The target is adenylate kinase from Candidatus Amesbacteria, or possibly one domain of it: MTYLVGGTPRAGKTALKKLLLGKYGIPGFCTDYLRDALGHEAPKFGIKKGMSDIEKSEILWPFFKGILNQRIKYYKDDLLVEGTNFLPRYLSEYKEKNDIKMVFLGYADLDPEEKLKQIRNNPGAEGEWTSDMSDSELRDLVDEFIKISKYYESECAKYGIKYFDTSKNFEDVIKQAADYLTGK

The site is a largely helical surface where acidic and basic side chains lie among tyrosines and isoleucines. The binder is a nanobody, which starts from this sequence: QVQLQESGGGLVQAGGSLRLSCAASGNLDRLLEMGWYRQAPGKEREFVAGIDRPGYTFYADSVKGRFTISRDNAKNTVYLQMNSLKPEDTAVYYCAVELLLTPGSFDIYTYWGQGTQVTVSS

Residues are numbered sequentially along each chain, not by an antibody scheme. The nanobody's CDR1 loop reaches target I54, E55 and K158, its CDR2 lies against E58, R89 and Y90, and its CDR3 spans I54 and the stretch from E144 to Y151. Its framework also meets target K95, K158 and Y159.

All structures and effects described here come from computation, not from laboratory measurement. Each design adds a mutation to the parent sequence, meaning the best nanobody so far.

What happens when R53E reverses a charge in CDR2? The design is predicted to bind far worse. Binder R53 forms a salt bridge with target E58, whereas the glutamate version cannot be placed reliably on the target. Repulsion between the two acids is a reasonable inference, though there is no trustworthy structure to show it.

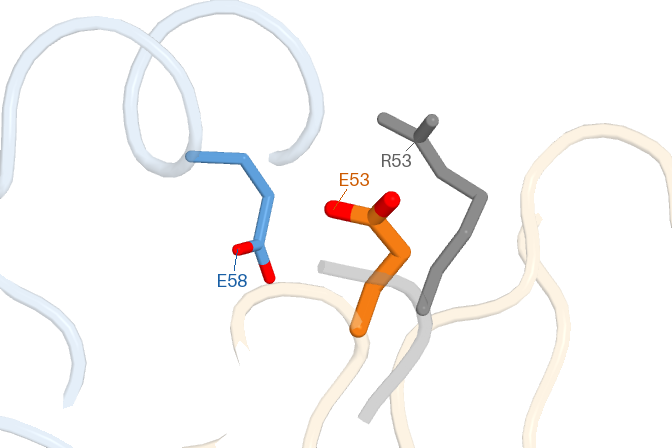
Binder mutation R53E is shown beside target E58, with the old side chain gray, the new one orange and the target residue blue. Each close-up shows one of several predicted models, with close polar atoms joined by dashes; the discussion ignores those that don't recur across predictions.

What about a neutral side chain at the same position, R53N? Predicted binding stays about the same, and the parent sequence is kept. The asparagine only grazes target E58, so that salt bridge is gone, as is the one from binder R30 to target E55. Position 53 apparently can do without a positive charge, even though it tolerates a negative one poorly.

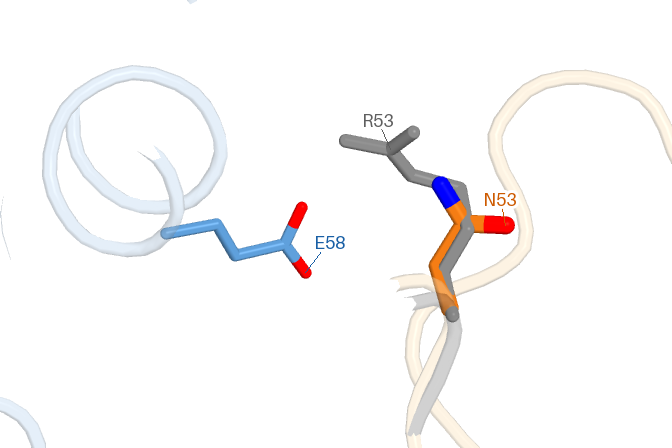
Mutation R53N is shown with target E58.

Does L99M, exchanging one hydrophobic side chain for another in CDR3, make a difference? This design is predicted to bind about as well as the parent sequence, so leucine stays. Neither residue keeps a lasting contact with the target, which may explain the indifference.

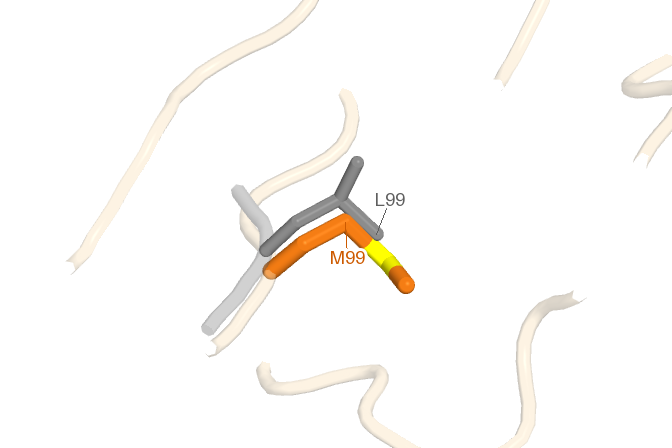
Mutation L99M is shown with no target residue near enough to draw.

How does F106N, which trades an aromatic ring in CDR3 for a small amide, fare? It is predicted to bind better and becomes part of the parent sequence. The phenylalanine rests against target I54, E144, K147, I148 and Y151. Asparagine keeps the contacts with I54 and I148 and the hydrogen bond from its own backbone to E144. It also adds hydrogen bonds to the target's D53 and E144 side chains and to the backbone of D53 and I54. Satisfying these polar groups seems to outweigh losing the ring, along with the salt bridge from binder D107 to target K147.

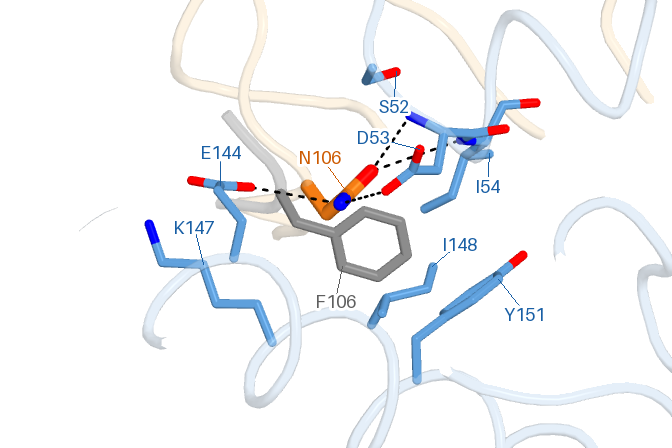
Mutation F106N is shown among target S52, D53, I54, E144, K147, I148 and Y151.

What does the same exchange do in CDR2, as F58N? Here the nanobody is predicted to bind worse, and phenylalanine stays. Its ring lies against target R89, Y90 and Y159. Asparagine still touches Y159 and makes hydrogen bonds to target S92 and the R89 backbone, but gives up the packing against R89 and Y90. On this tyrosine-rich patch, a broad ring is probably worth more than added hydrogen bonds.

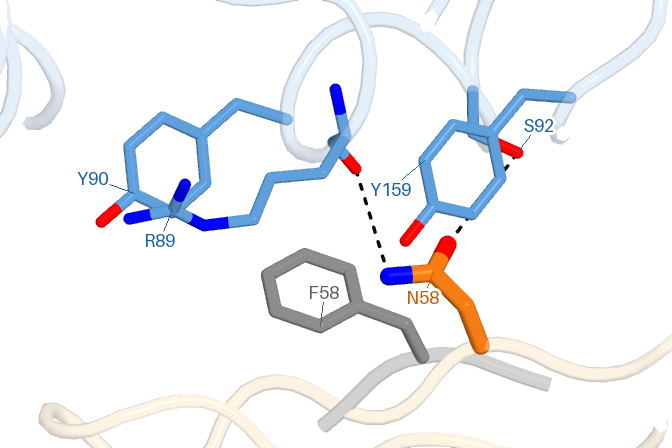
Mutation F58N is shown with target R89, Y90, S92 and Y159.

What follows when R30N removes a positive charge from CDR1? There is little change in predicted binding, and the mutation is not kept. Arginine pairs with target E55, while asparagine finds no stable partner. Contacts also shift in CDR3, where binder S105 loses its hydrogen bonds and binder E98 gains one to target Y151. The salt bridge may contribute little, or other changes may offset its loss.

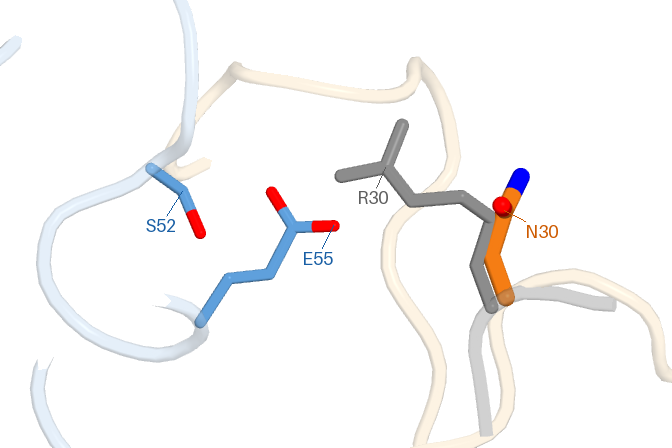
Mutation R30N is shown near target S52 and E55.

How does CDR2 respond to D52M, a longer, nonpolar side chain in place of an acid? The result is predicted to bind far worse, so aspartate remains. Although close to the negative charge of target E58, binder D52 forms a salt bridge with target R89 and a hydrogen bond to Y90. Methionine is poorly equipped to replace either, which is a likely cause, but its complex is too uncertain for contacts to be read.

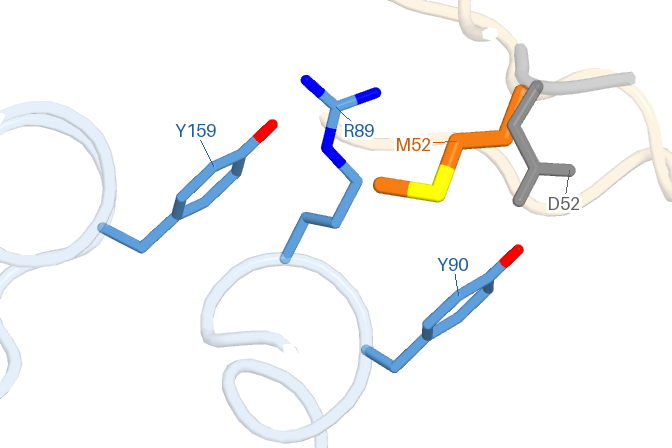
Mutation D52M is shown with target R89, Y90 and Y159.

And if E98G strips an acidic side chain from CDR3? The design is predicted to bind much as before, leaving the parent sequence unchanged. Binder E98 sits near target E155, a like charge, and glycine makes no persistent contact. Any relief from repulsion may be cancelled by a more flexible backbone, or by the lost contact between binder L32 and target I54.

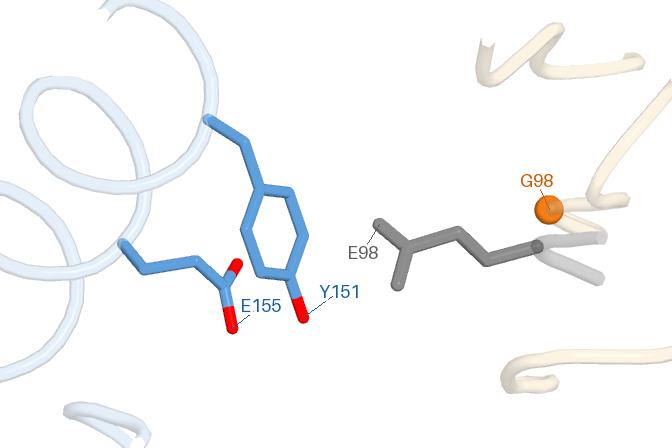
Mutation E98G is shown with target Y151 and E155.

What comes of making another CDR3 acid hydrophobic, with D107L? This version is predicted to bind worse and is set aside. In the current parent sequence, aspartate only brushes target K147, whereas leucine settles against it. Meanwhile, the hydrogen bonds from binder S105 to target K147 and from binder N106 to target D53 disappear. The new packing may come at its neighbors' expense.

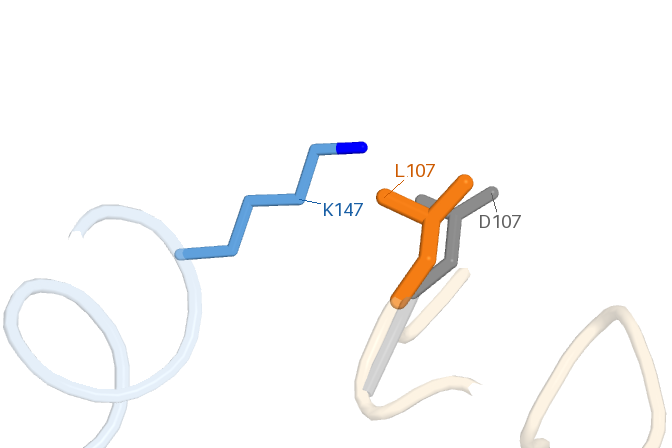
Mutation D107L is shown beside target K147.

Back at position 98, what does the amide in E98Q do? With it the nanobody is predicted to bind better, and the mutation joins F106N in the parent sequence. Glutamine removes the negative charge near target E155 and only lightly touches K158, while binder D52 regains packing against target R89. Glycine also removes the charge and restores that packing, so the benefit plausibly requires keeping a side chain of similar size as well.

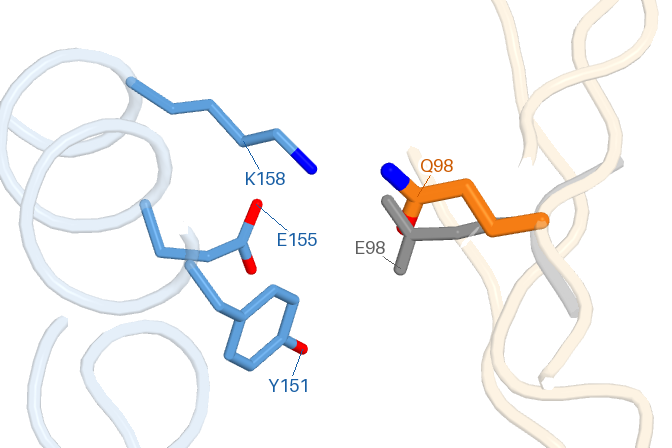
Mutation E98Q is shown with target Y151, E155 and K158.

On this new background, how does D107I compare? Predicted binding is essentially level, so aspartate is retained. Like leucine, isoleucine leans on target K147, which aspartate hardly reaches, and binder N106 again loses its hydrogen bond to the target D53 side chain. This time binder S105 keeps its bond to K147. That could explain the milder result, although the two designs have different parent sequences.

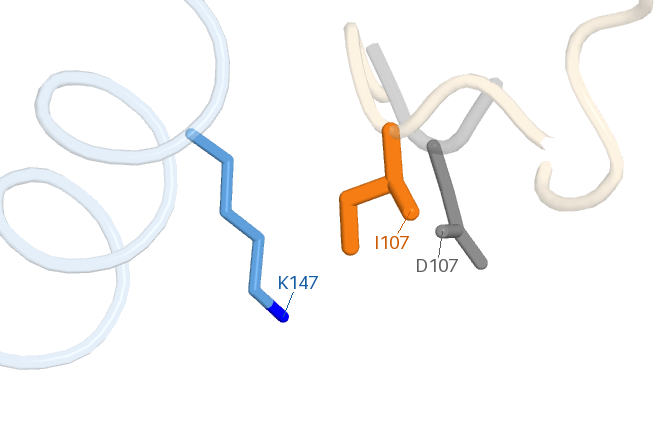
Mutation D107I is shown beside target K147.

What if Y56R puts a positive charge in CDR2, near target E58? The design is predicted to bind worse, and tyrosine stays. Its ring rests on target W61 and Y90. Arginine still meets Y90, adds a hydrogen bond to it and forms a salt bridge with E58, but it leaves W61. Binder R53 also loses its own bridge to E58. The mutation thus seems to sacrifice aromatic packing merely to hand a salt bridge from one arginine to another.

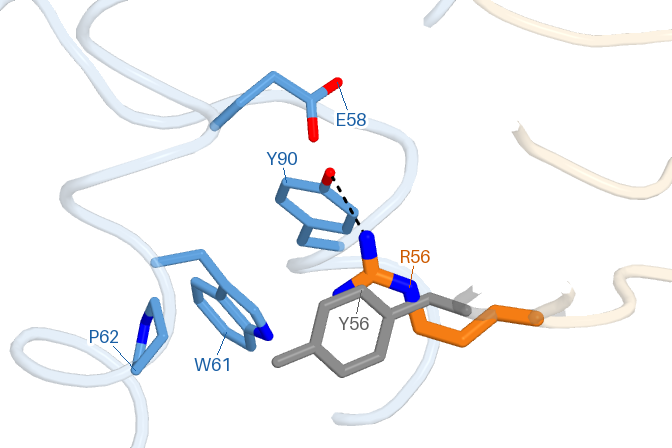
Mutation Y56R is shown with target E58, W61, P62 and Y90.

Does trimming a single carbon from CDR3 with I108V matter? It does: the design is predicted to bind better and becomes the parent sequence. Isoleucine touches target I54 and Y151, while valine keeps only Y151. Elsewhere, binder N106 gains packing against target D53, and binder R30 loses its salt bridge to target E55. The smaller residue might let the loop settle more comfortably, but the contacts do not clearly explain the gain.

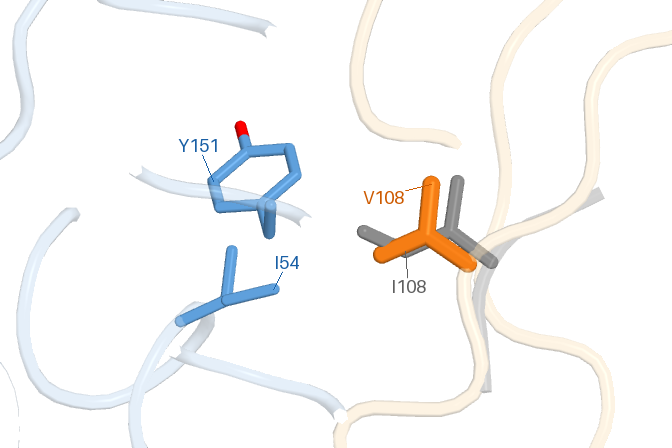
Mutation I108V is shown with target I54 and Y151.

What happens when N106Y brings a ring back to that CDR3 position, now carrying a hydroxyl? The nanobody is predicted to bind worse, so asparagine is kept. Tyrosine packs broadly from target S52 to I54 and against E144, K147 and I148, and it preserves the hydrogen bonds to D53. However, the side-chain bonds to E144 and the I54 backbone are lost, as is the bond from binder S105 to target K147. Together with the phenylalanine comparison, this suggests that a compact polar group suits the spot better than a ring.

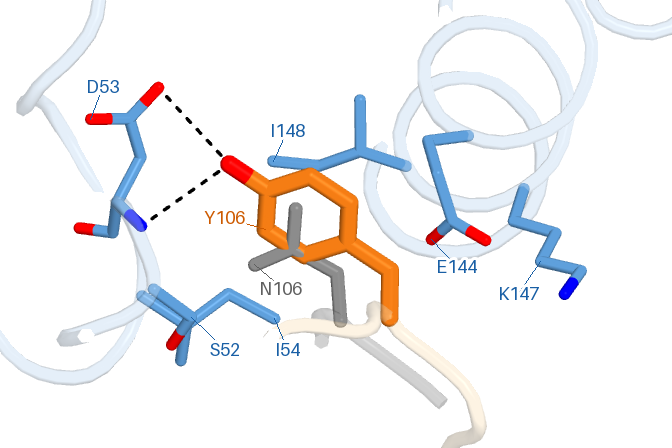
Mutation N106Y is shown among target S52, D53, I54, E144, K147 and I148.

How does D52Q, polar but uncharged, fare in CDR2? It is predicted to bind worse and is not adopted. Glutamine turns the like-charge encounter with target E58 into a hydrogen bond, but abandons aspartate's salt bridge to R89, its hydrogen bond to Y90 and its packing on both. As with methionine, the likely lesson is that these contacts matter more than easing repulsion from E58.

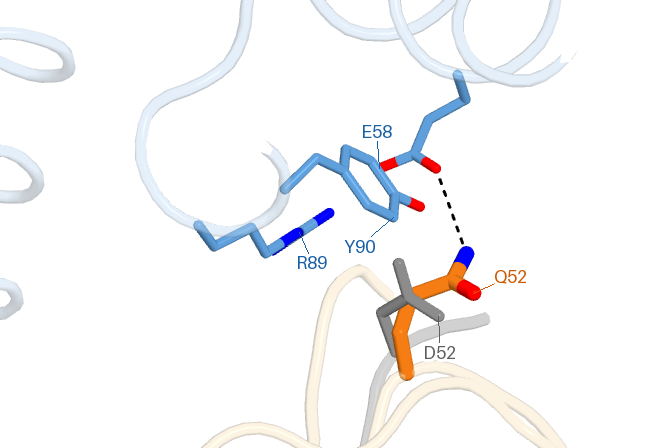
Mutation D52Q is shown with target E58, R89 and Y90.

What is the effect of F58R, which replaces a CDR2 ring with a long, basic side chain? The design is predicted to bind worse, and the parent sequence stands. Arginine keeps the packing against target R89 and Y159 and adds hydrogen bonds to S92 and the R89 backbone. Yet it brings a positive charge close to R89 and loses touch with Y90, as does binder D52. Both replacements for binder F58 give up target Y90, pointing to that contact as a probable reason to prefer the ring.

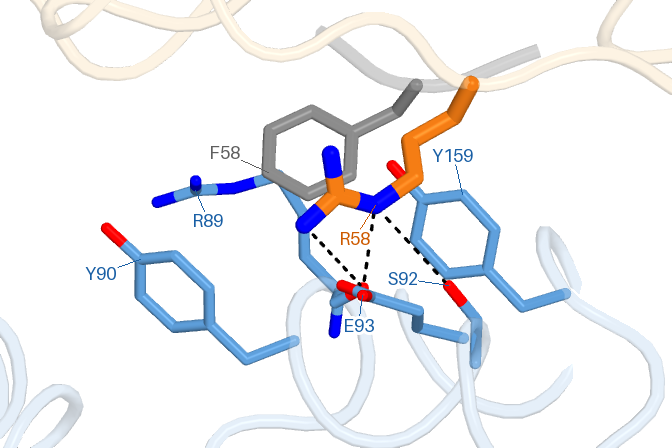
Mutation F58R is shown with target R89, Y90, S92, E93 and Y159.

The best design overall is E98Q/F106N/I108V, which is predicted to bind far better than the starting nanobody and has a confidently modelled interface. Its sequence is: QVQLQESGGGLVQAGGSLRLSCAASGNLDRLLEMGWYRQAPGKEREFVAGIDRPGYTFYADSVKGRFTISRDNAKNTVYLQMNSLKPEDTAVYYCAVQLLLTPGSNDVYTYWGQGTQVTVSS

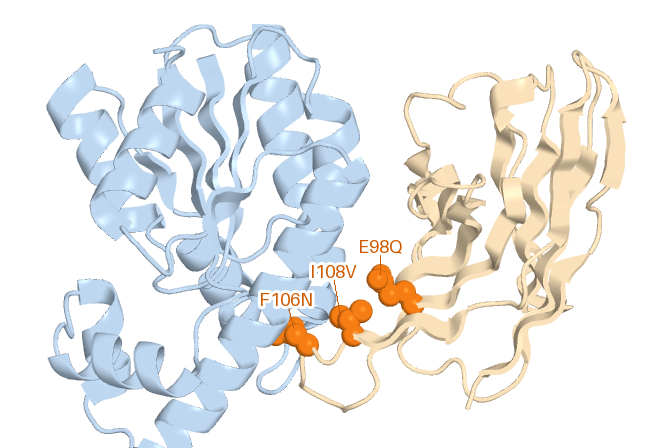
The whole final complex is shown with the target pale blue, the binder pale orange and the side chains of E98Q/F106N/I108V as orange spheres.

For this target, the predictions favor a CDR2 that combines a short acid with aromatic rings. Binder D52 engages target R89 and Y90, while binder Y56 and F58 cover the surface formed by target W61, R89, Y90 and Y159. Binder E33, Y37 and F47 also contact target K158, though their importance is untested.

In CDR3, the predictions favor a small amide at 106 that hydrogen bonds with target D53, I54 and E144, a neutral glutamine at 98 near target E155, and a compact valine at 108 against target Y151. The binder's arginines at 30 and 53 each appear replaceable by asparagine, and a hydrophobic residue at 107 brings no predicted gain. The predictions argue against an acid at binder position 53, a ring at 106, removal of the aspartate at 52, and trading the rings at 56 or 58 for polar contacts.